Student: The target is the YwpF-like protein from Bacillaceae: MKSFRLISLQIVDEENVTDIEIKEGLIINKEDASGNWLIEVFVDEKFIPHFEEACEEQKDIVVQVVITKKENDPAAFKSKVCTIKRINGNASILLRGSLTKIKNDYPAMLLEYLLEQGFTGDDLLREFREKIVSRPKIVLPKKV

The starting minibinder is: EEELNVEENGVKISLKGEAAIIFFIAMRRFRRFFLPELGEFEDEEEFEFDEESVRKFLKSLSKPQLKAFLAFLKRYFSQ

The two are predicted to dock like this:
Amino acid sequence: MKSFRLISLQIVDEENVTDIEIKEGLIINKEDASGNWLIEVFVDEKFIPHFEEACEEQKDIVVQVVITKKENDPAAFKSKVCTIKRINGNASILLRGSLTKIKNDYPAMLLEYLLEQGFTGDDLLREFREKIVSRPKIVLPKKV
Amino acid sequence: EEELNVEENGVKISLKGEAAIIFFIAMRRFRRFFLPELGEFEDEEEFEFDEESVRKFLKSLSKPQLKAFLAFLKRYFSQ
């Protein structure tokens, strides 16, 4: 059975993206008939509140992940939080989910980010062309 | 459909299905958190979970390290 390094994880709702800083992460395709994946992230315990309600209520959340290399395209999973295991000021959070449609379009998010940084005109185009290929991680402010 | 059957260093592990996968995850977190000098995990983009890797891991543990690992597993799985 093969697993892959998970580079990043973001919790996605409506138009909000919450970045979860991970110390380490794994993603495993169970290769079962149901198309299930297991996602595990090792995080500072301060991030537990972002998962706790979903775990207790067994509600679906959408997570967006980048796998193996930071330049890879993000993939989205409709997931349930299975367990939250506390380990000396950290937590191992296990999710089970399946591939789903990405709610937030990376190109649109990148454009909004670059506009917020003040890029315009030819500078905006140059940065967009570069970053649409390199795909740096971006975090947009939550809507109020 | 996943199976893990290993006996090494005085420990017997017999797990099936998702429990075997969760054991591999727990083993990896123990190595990262309690054995940081083995930092080679940081370089792997993909890796395999198999009985030989578990056997090698168990065989490499000193008695204090094995005791710490079993205590970690108890806490990990009791949550």

Tutor: All structures and effects on binding here are computed, not measured, and may be mistaken.

Student: What happens with E8Y, F33K and E48K? Binder F33, in helix 1, touches target N88, loop residue E48 touches target K2, and E8 makes no lasting contact.

Tutor: The modelled interface deteriorates sharply. None of the new side chains holds on to the target, the pose shifts, and a backbone hydrogen bond to target R5 disappears. Losing the ring at 33 may matter, as may placing lysine near target K2.

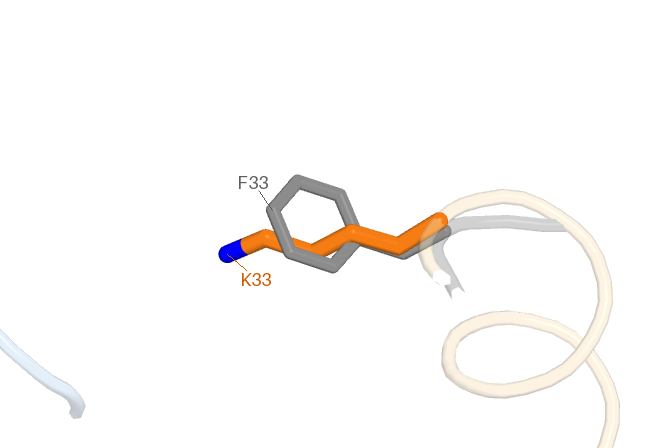
F33K, with the old binder laid onto the new pose and no target residue near enough to draw; close-ups show old side chains gray, new ones orange and target residues blue. Throughout, dashed lines are the polar contacts of just the one model drawn; the discussion ignores those that don't recur across predictions.

Student: And F24N, F33Y and Q79M? Binder F24 is off the interface, F33 meets target N88, and Q79 touches target K85 and hydrogen-bonds to the R86 backbone.

Tutor: This candidate is predicted to bind much more weakly. Y33 lies against target F42, M79 only grazes K85, and binder Y76 trades K85 for S92. Methionine cannot replace glutamine's side-chain hydrogen bond, which may contribute.

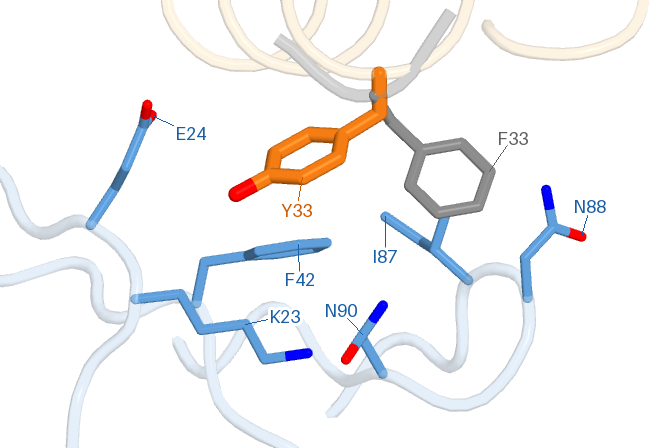
F33Y with target K23, E24, F42, I87, N88 and N90.

Student: What about R32K, F47I and R75I? Binder R32 forms a salt bridge with target E24. F47 pairs its backbone with target S3 and touches L26, while R75, in helix 3, has no partner.

Tutor: The modelled interface improves, making this the current lead. K32 keeps the bridge, I47 keeps the pairing and reaches target F4 and R5, and I75 settles against target I87. Isoleucine suits strand-like backbones and hydrophobic neighbors, so either substitution could help, but their effects aren't separated.

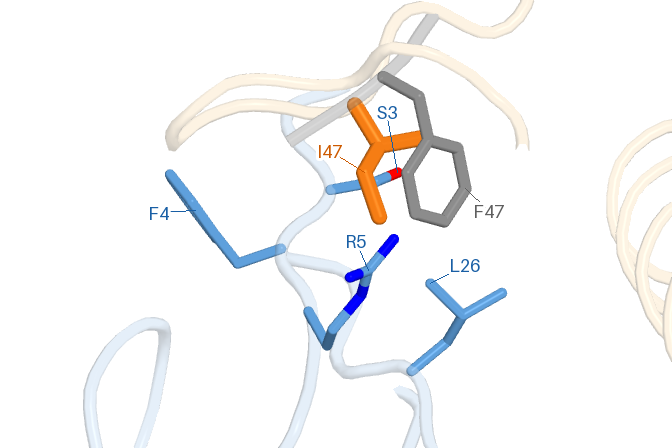
F47I with target S3, F4, R5 and L26.

Student: How do E2K, E45P and E46R fare? In the current lead, these loop residues touch the target: E2 at M1, E45 at T68 with a salt bridge to K69, and E46 at K2 and F4.

Tutor: They are predicted to be tolerated, without gain, so the lead stays. Binder K2 still touches M1, P45 merely brushes F4 and T68, and R46 keeps its neighbors despite sharing target K2's charge. The K69 bridge appears dispensable.

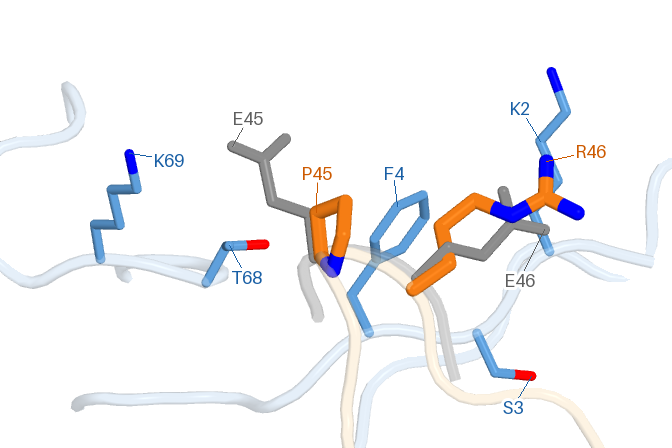
E46R and E45P with target K2, S3, F4, T68 and K69.

Student: Take I21L, R29E and F33I, all in helix 1. I21 contacts target M1, I28 and L38. R29 bridges to target E40 and touches E24 and F42, and F33 now rests against target K23, E24 and F42.

Tutor: By the model, this candidate is far less likely to bind. It finds no reliable placement, so its contacts can't be read. Putting glutamate beside target E24 and E40 plausibly causes repulsion, though the other mutations could also disturb packing.

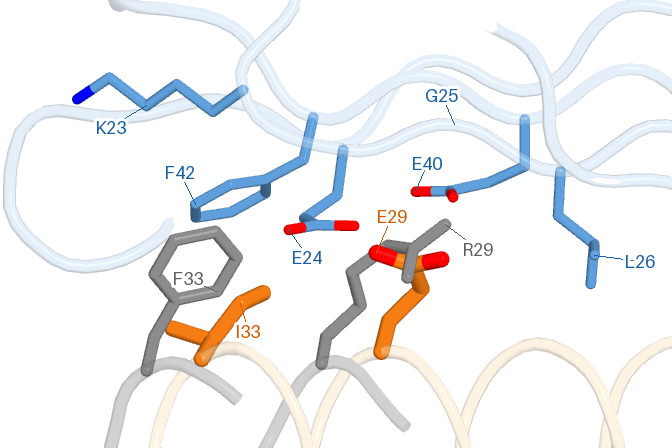
R29E and F33I with target K23, E24, G25, L26, E40 and F42.

Student: What of E2D, F34Y and I47F? Binder E2 touches target M1, F34 grazes I87, and I47 lies along S3, F4 and R5.

Tutor: The set is predicted to be very damaging. D2 keeps M1, and Y34 hydrogen-bonds to target N88. F47 retains the backbone pairing but exchanges F4 and R5 for L26. That fits isoleucine suiting this strand better, without proving it.

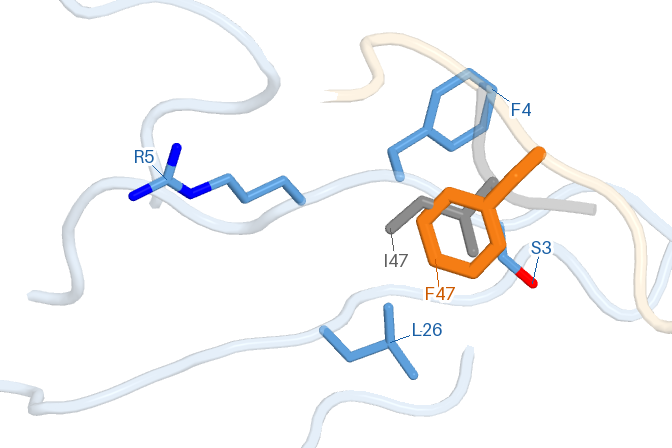
I47F with target S3, F4, R5 and L26.

Student: And R29N with E40Q? Binder R29 bridges to target E40, while the binder's own E40, in a loop, sits near the like-charged target E24.

Tutor: Predicted binding is weaker. N29 hydrogen-bonds to target E40, Q40 has no partner, and binder R28 picks up a bridge to E24. Binder I47 loses target F4. Removing an apparent repulsion brings no net benefit, and either mutation could be responsible.

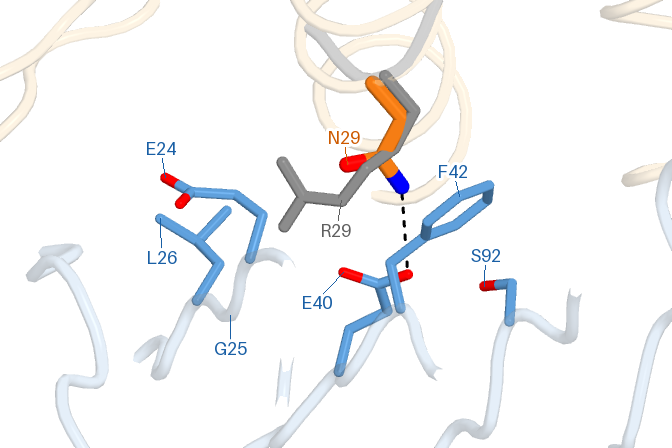
R29N with target E24, G25, L26, E40, F42 and S92.

Student: What do R28H, E45R and E46K do? Binder R28 is near the positive target R5, E45 meets T68 and K69, and E46 meets K2 and F4.

Tutor: The modelled interface deteriorates greatly, and all the mutated positions lose touch with the target. Added positive charge may push the loop away from target K2 and K69. However, R46 was tolerated earlier, so charge at 46 alone is a poor explanation.

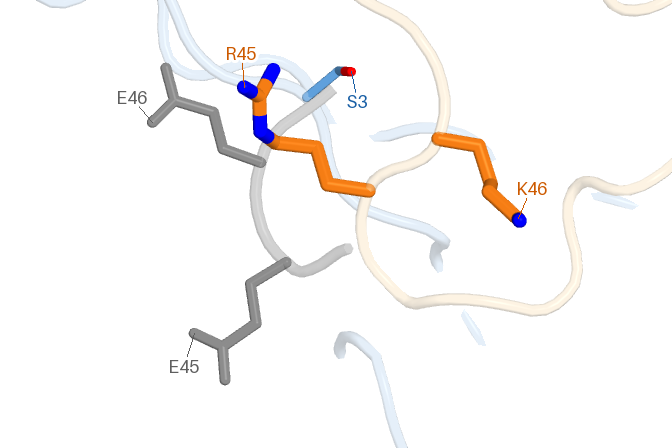
E45R and E46K with target S3, the old binder laid onto the new pose.

Student: How about E2Q and S78E? Binder E2 touches target M1, and S78 hydrogen-bonds through its backbone to target K85.

Tutor: Predicted binding is essentially unchanged, and the lead stands. Both contacts survive, probably because neither depends much on these particular side chains.

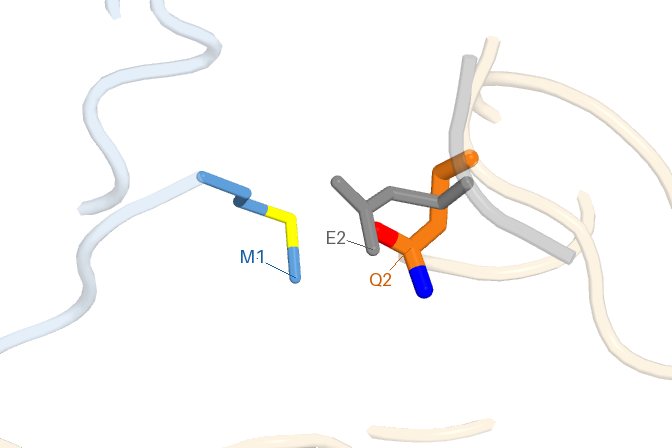
E2Q with target M1.

Student: Suppose the mutations are E2A, R28Q and E46D. Those binder positions sit by target M1, by R5, and by K2 and F4, respectively.

Tutor: That candidate is predicted to bind far more weakly. A2 keeps M1, Q28 contacts nothing, and D46 loses F4. Aspartate may be too short here. This is also another loss involving R28, despite its seemingly unfavorable neighbor.

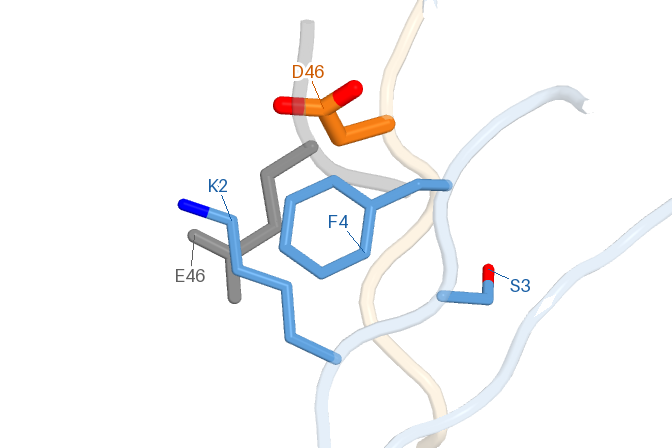
E46D with target K2, S3 and F4.

Student: What about E18W, E40W and I47M? Binder E18, in helix 1, bridges to target K30 and R96 and touches L38. Binder E40 is near target E24, and I47 runs along S3 to R5.

Tutor: By the model, binding becomes much less likely. W18 lies against target L38, L94 and R96 but forms no salt bridges, and W40 skims R5. M47 keeps backbone bonds to S3 but loses the packing. Added bulk seems a poor substitute for charge pairing and fit.

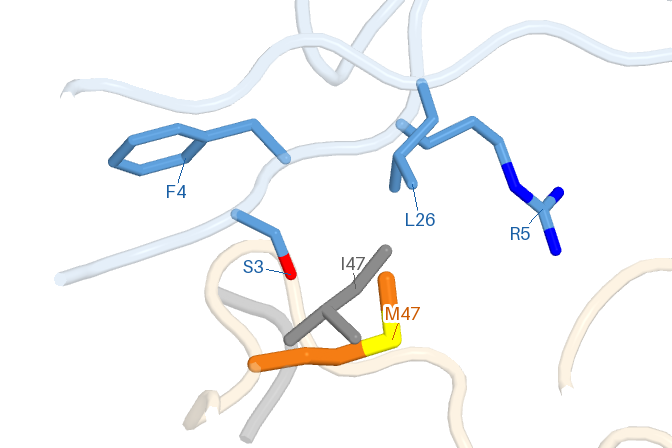
I47M with target S3, F4, R5 and L26.

Student: And D43W with S78Y? Binder D43, in a loop, bridges to target R5, and the S78 backbone bonds to target K85.

Tutor: These are predicted to be damaging. W43 spreads over target R5, E24 and L26, but the bridge is gone, as is the K85 bond. The new packing apparently fails to repay those polar contacts.

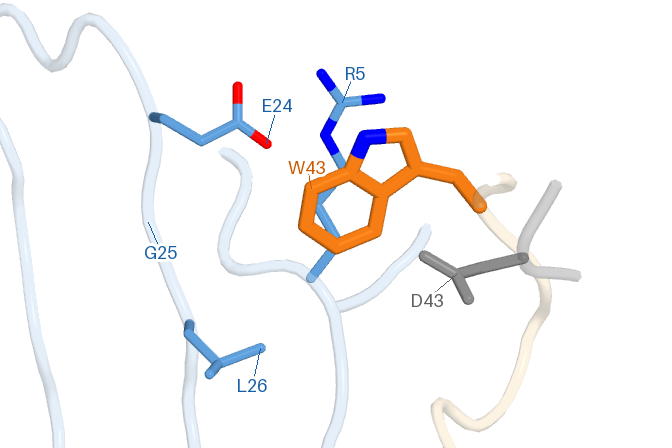
D43W with target R5, E24, G25 and L26.

Student: What happens with E44G and A68E? Neither binder residue, one in a loop and one in helix 3, has a lasting target contact.

Tutor: The candidate is predicted to bind more tightly and becomes the current lead. Neither new residue engages the target, so contacts don't explain the gain.

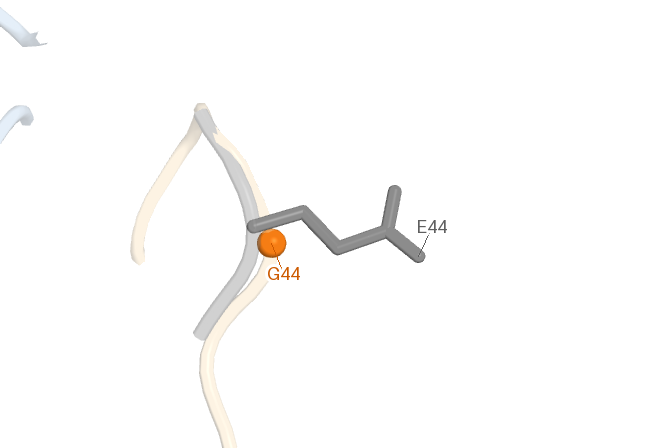
E44G, with no target residue near enough to draw.

Student: How do F24A, F34Q and V54N fare? In this lead, binder F24 touches target L26 and F34 touches I87, while V54, in helix 2, is off the interface.

Tutor: The modelled interface deteriorates. None of the replacements contacts the target. Losing hydrophobic cover over L26 and I87 is a plausible cause, though the binder's own fold might suffer too.

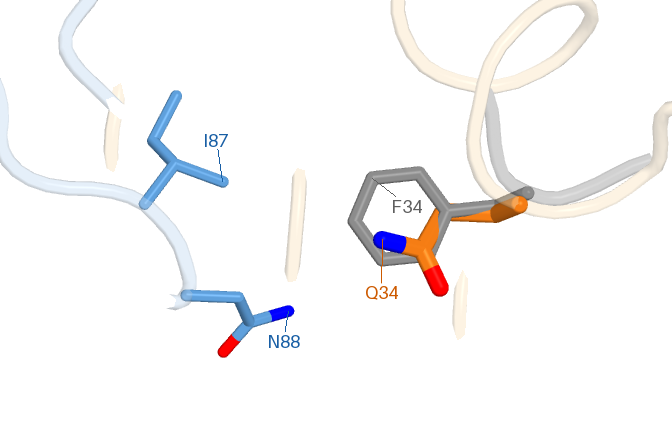
F34Q with target I87 and N88.

Student: What of E18D, D50S and S53K? Binder E18 bridges to target K30 and R96 and touches L38; D50 and S53 have no target partners.

Tutor: Together they are predicted to be advantageous, giving a new current lead. D18 keeps the bridges but leaves L38, and S50 and K53 stay clear of the target. A shorter acid evidently suffices, though the contacts don't reveal what brings the gain.

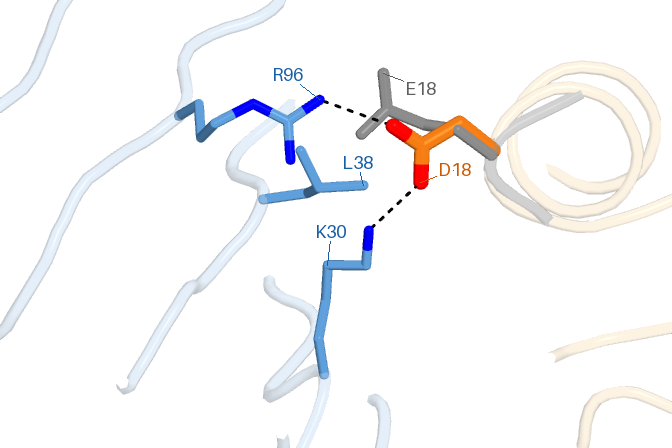
E18D with target K30, L38 and R96.

Student: And D43Q with E45S? Binder D43 bridges to target R5, and E45 bridges to K69 and touches T68.

Tutor: Predicted binding weakens. S45 keeps T68, but the bridges vanish and binder E46 slips off target K2. Since P45 was tolerated, I suspect position 43, or the combined loss of negative charge.

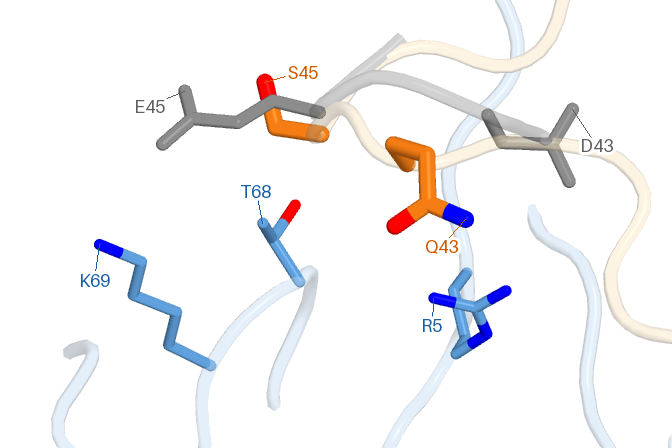
E45S and D43Q with target R5, T68 and K69.

Student: What about R29N, G44E and F72I? Binder R29 bridges to target E40 and touches E24 and F42, G44 has no partner, and F72 contacts target I87.

Tutor: They are predicted to be tolerated, with no clear change, so the lead remains. N29 hydrogen-bonds to target E40 and touches F42, and I72 keeps I87. Binder R28 again bridges to E24, perhaps compensating, while D43 loses its R5 bridge. Neither R29 nor G44 looks essential.

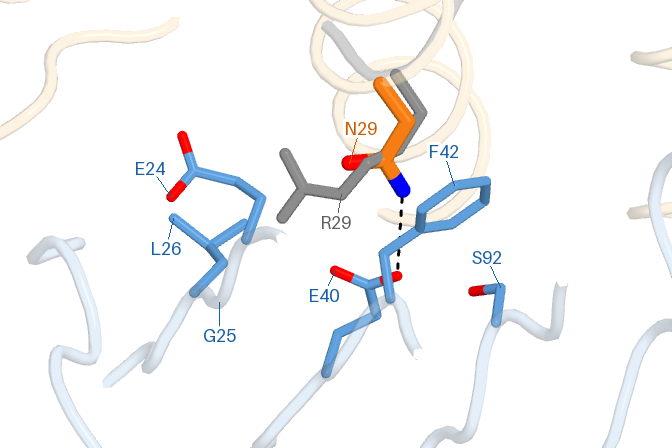
R29N with target E24, G25, L26, E40, F42 and S92.

Student: Which design comes out best overall?

Tutor: The one carrying R32K, F47I, R75I, E44G, A68E, E18D, D50S and S53K. It is predicted to bind much more tightly than the start, with a confidently modelled interface.

Its sequence is: EEELNVEENGVKISLKGDAAIIFFIAMRRFRKFFLPELGEFEDGEEIEFSEEKVRKFLKSLSKPQLKEFLAFLKIYFSQ

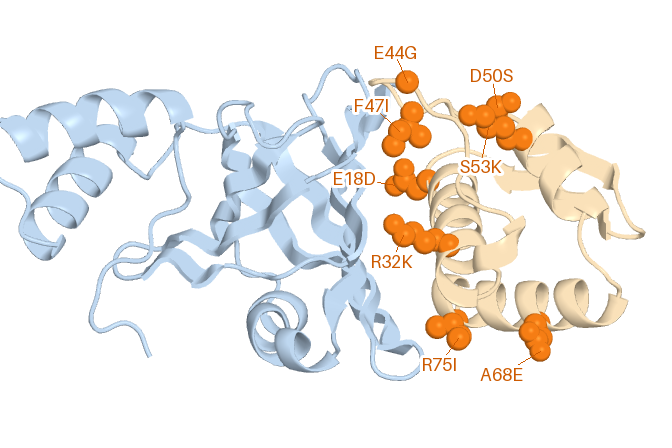
The whole final complex, with the target pale blue, the binder pale orange and side chains that differ from the start as orange spheres.

Student: So what does this target want from a binder?

Tutor: The predictions favor a helix across the target's strands, with an acid at binder 18 for target K30 and R96, and isoleucines at 21 and 25 against M1, L38 and L26. They favor a positive residue at 32 for target E24, and arginine, or sometimes asparagine, at 29 for target E40. Binder F33 covers target F42, while hydrophobic side chains at 34, 72, 75 and 76 surround I87.

In the loop, they favor isoleucine at 47, backbone-paired with target S3, an acid at 43 near R5, and a side chain at 46 that reaches F4.

They disfavor glutamate at 29, tryptophan replacing acids, and a strongly positive loop at 45 and 46. Every candidate replacing binder F24, R28, F33 or F34 also fares worse in the model. Because mutations always come in groups, these preferences for single positions remain inferences.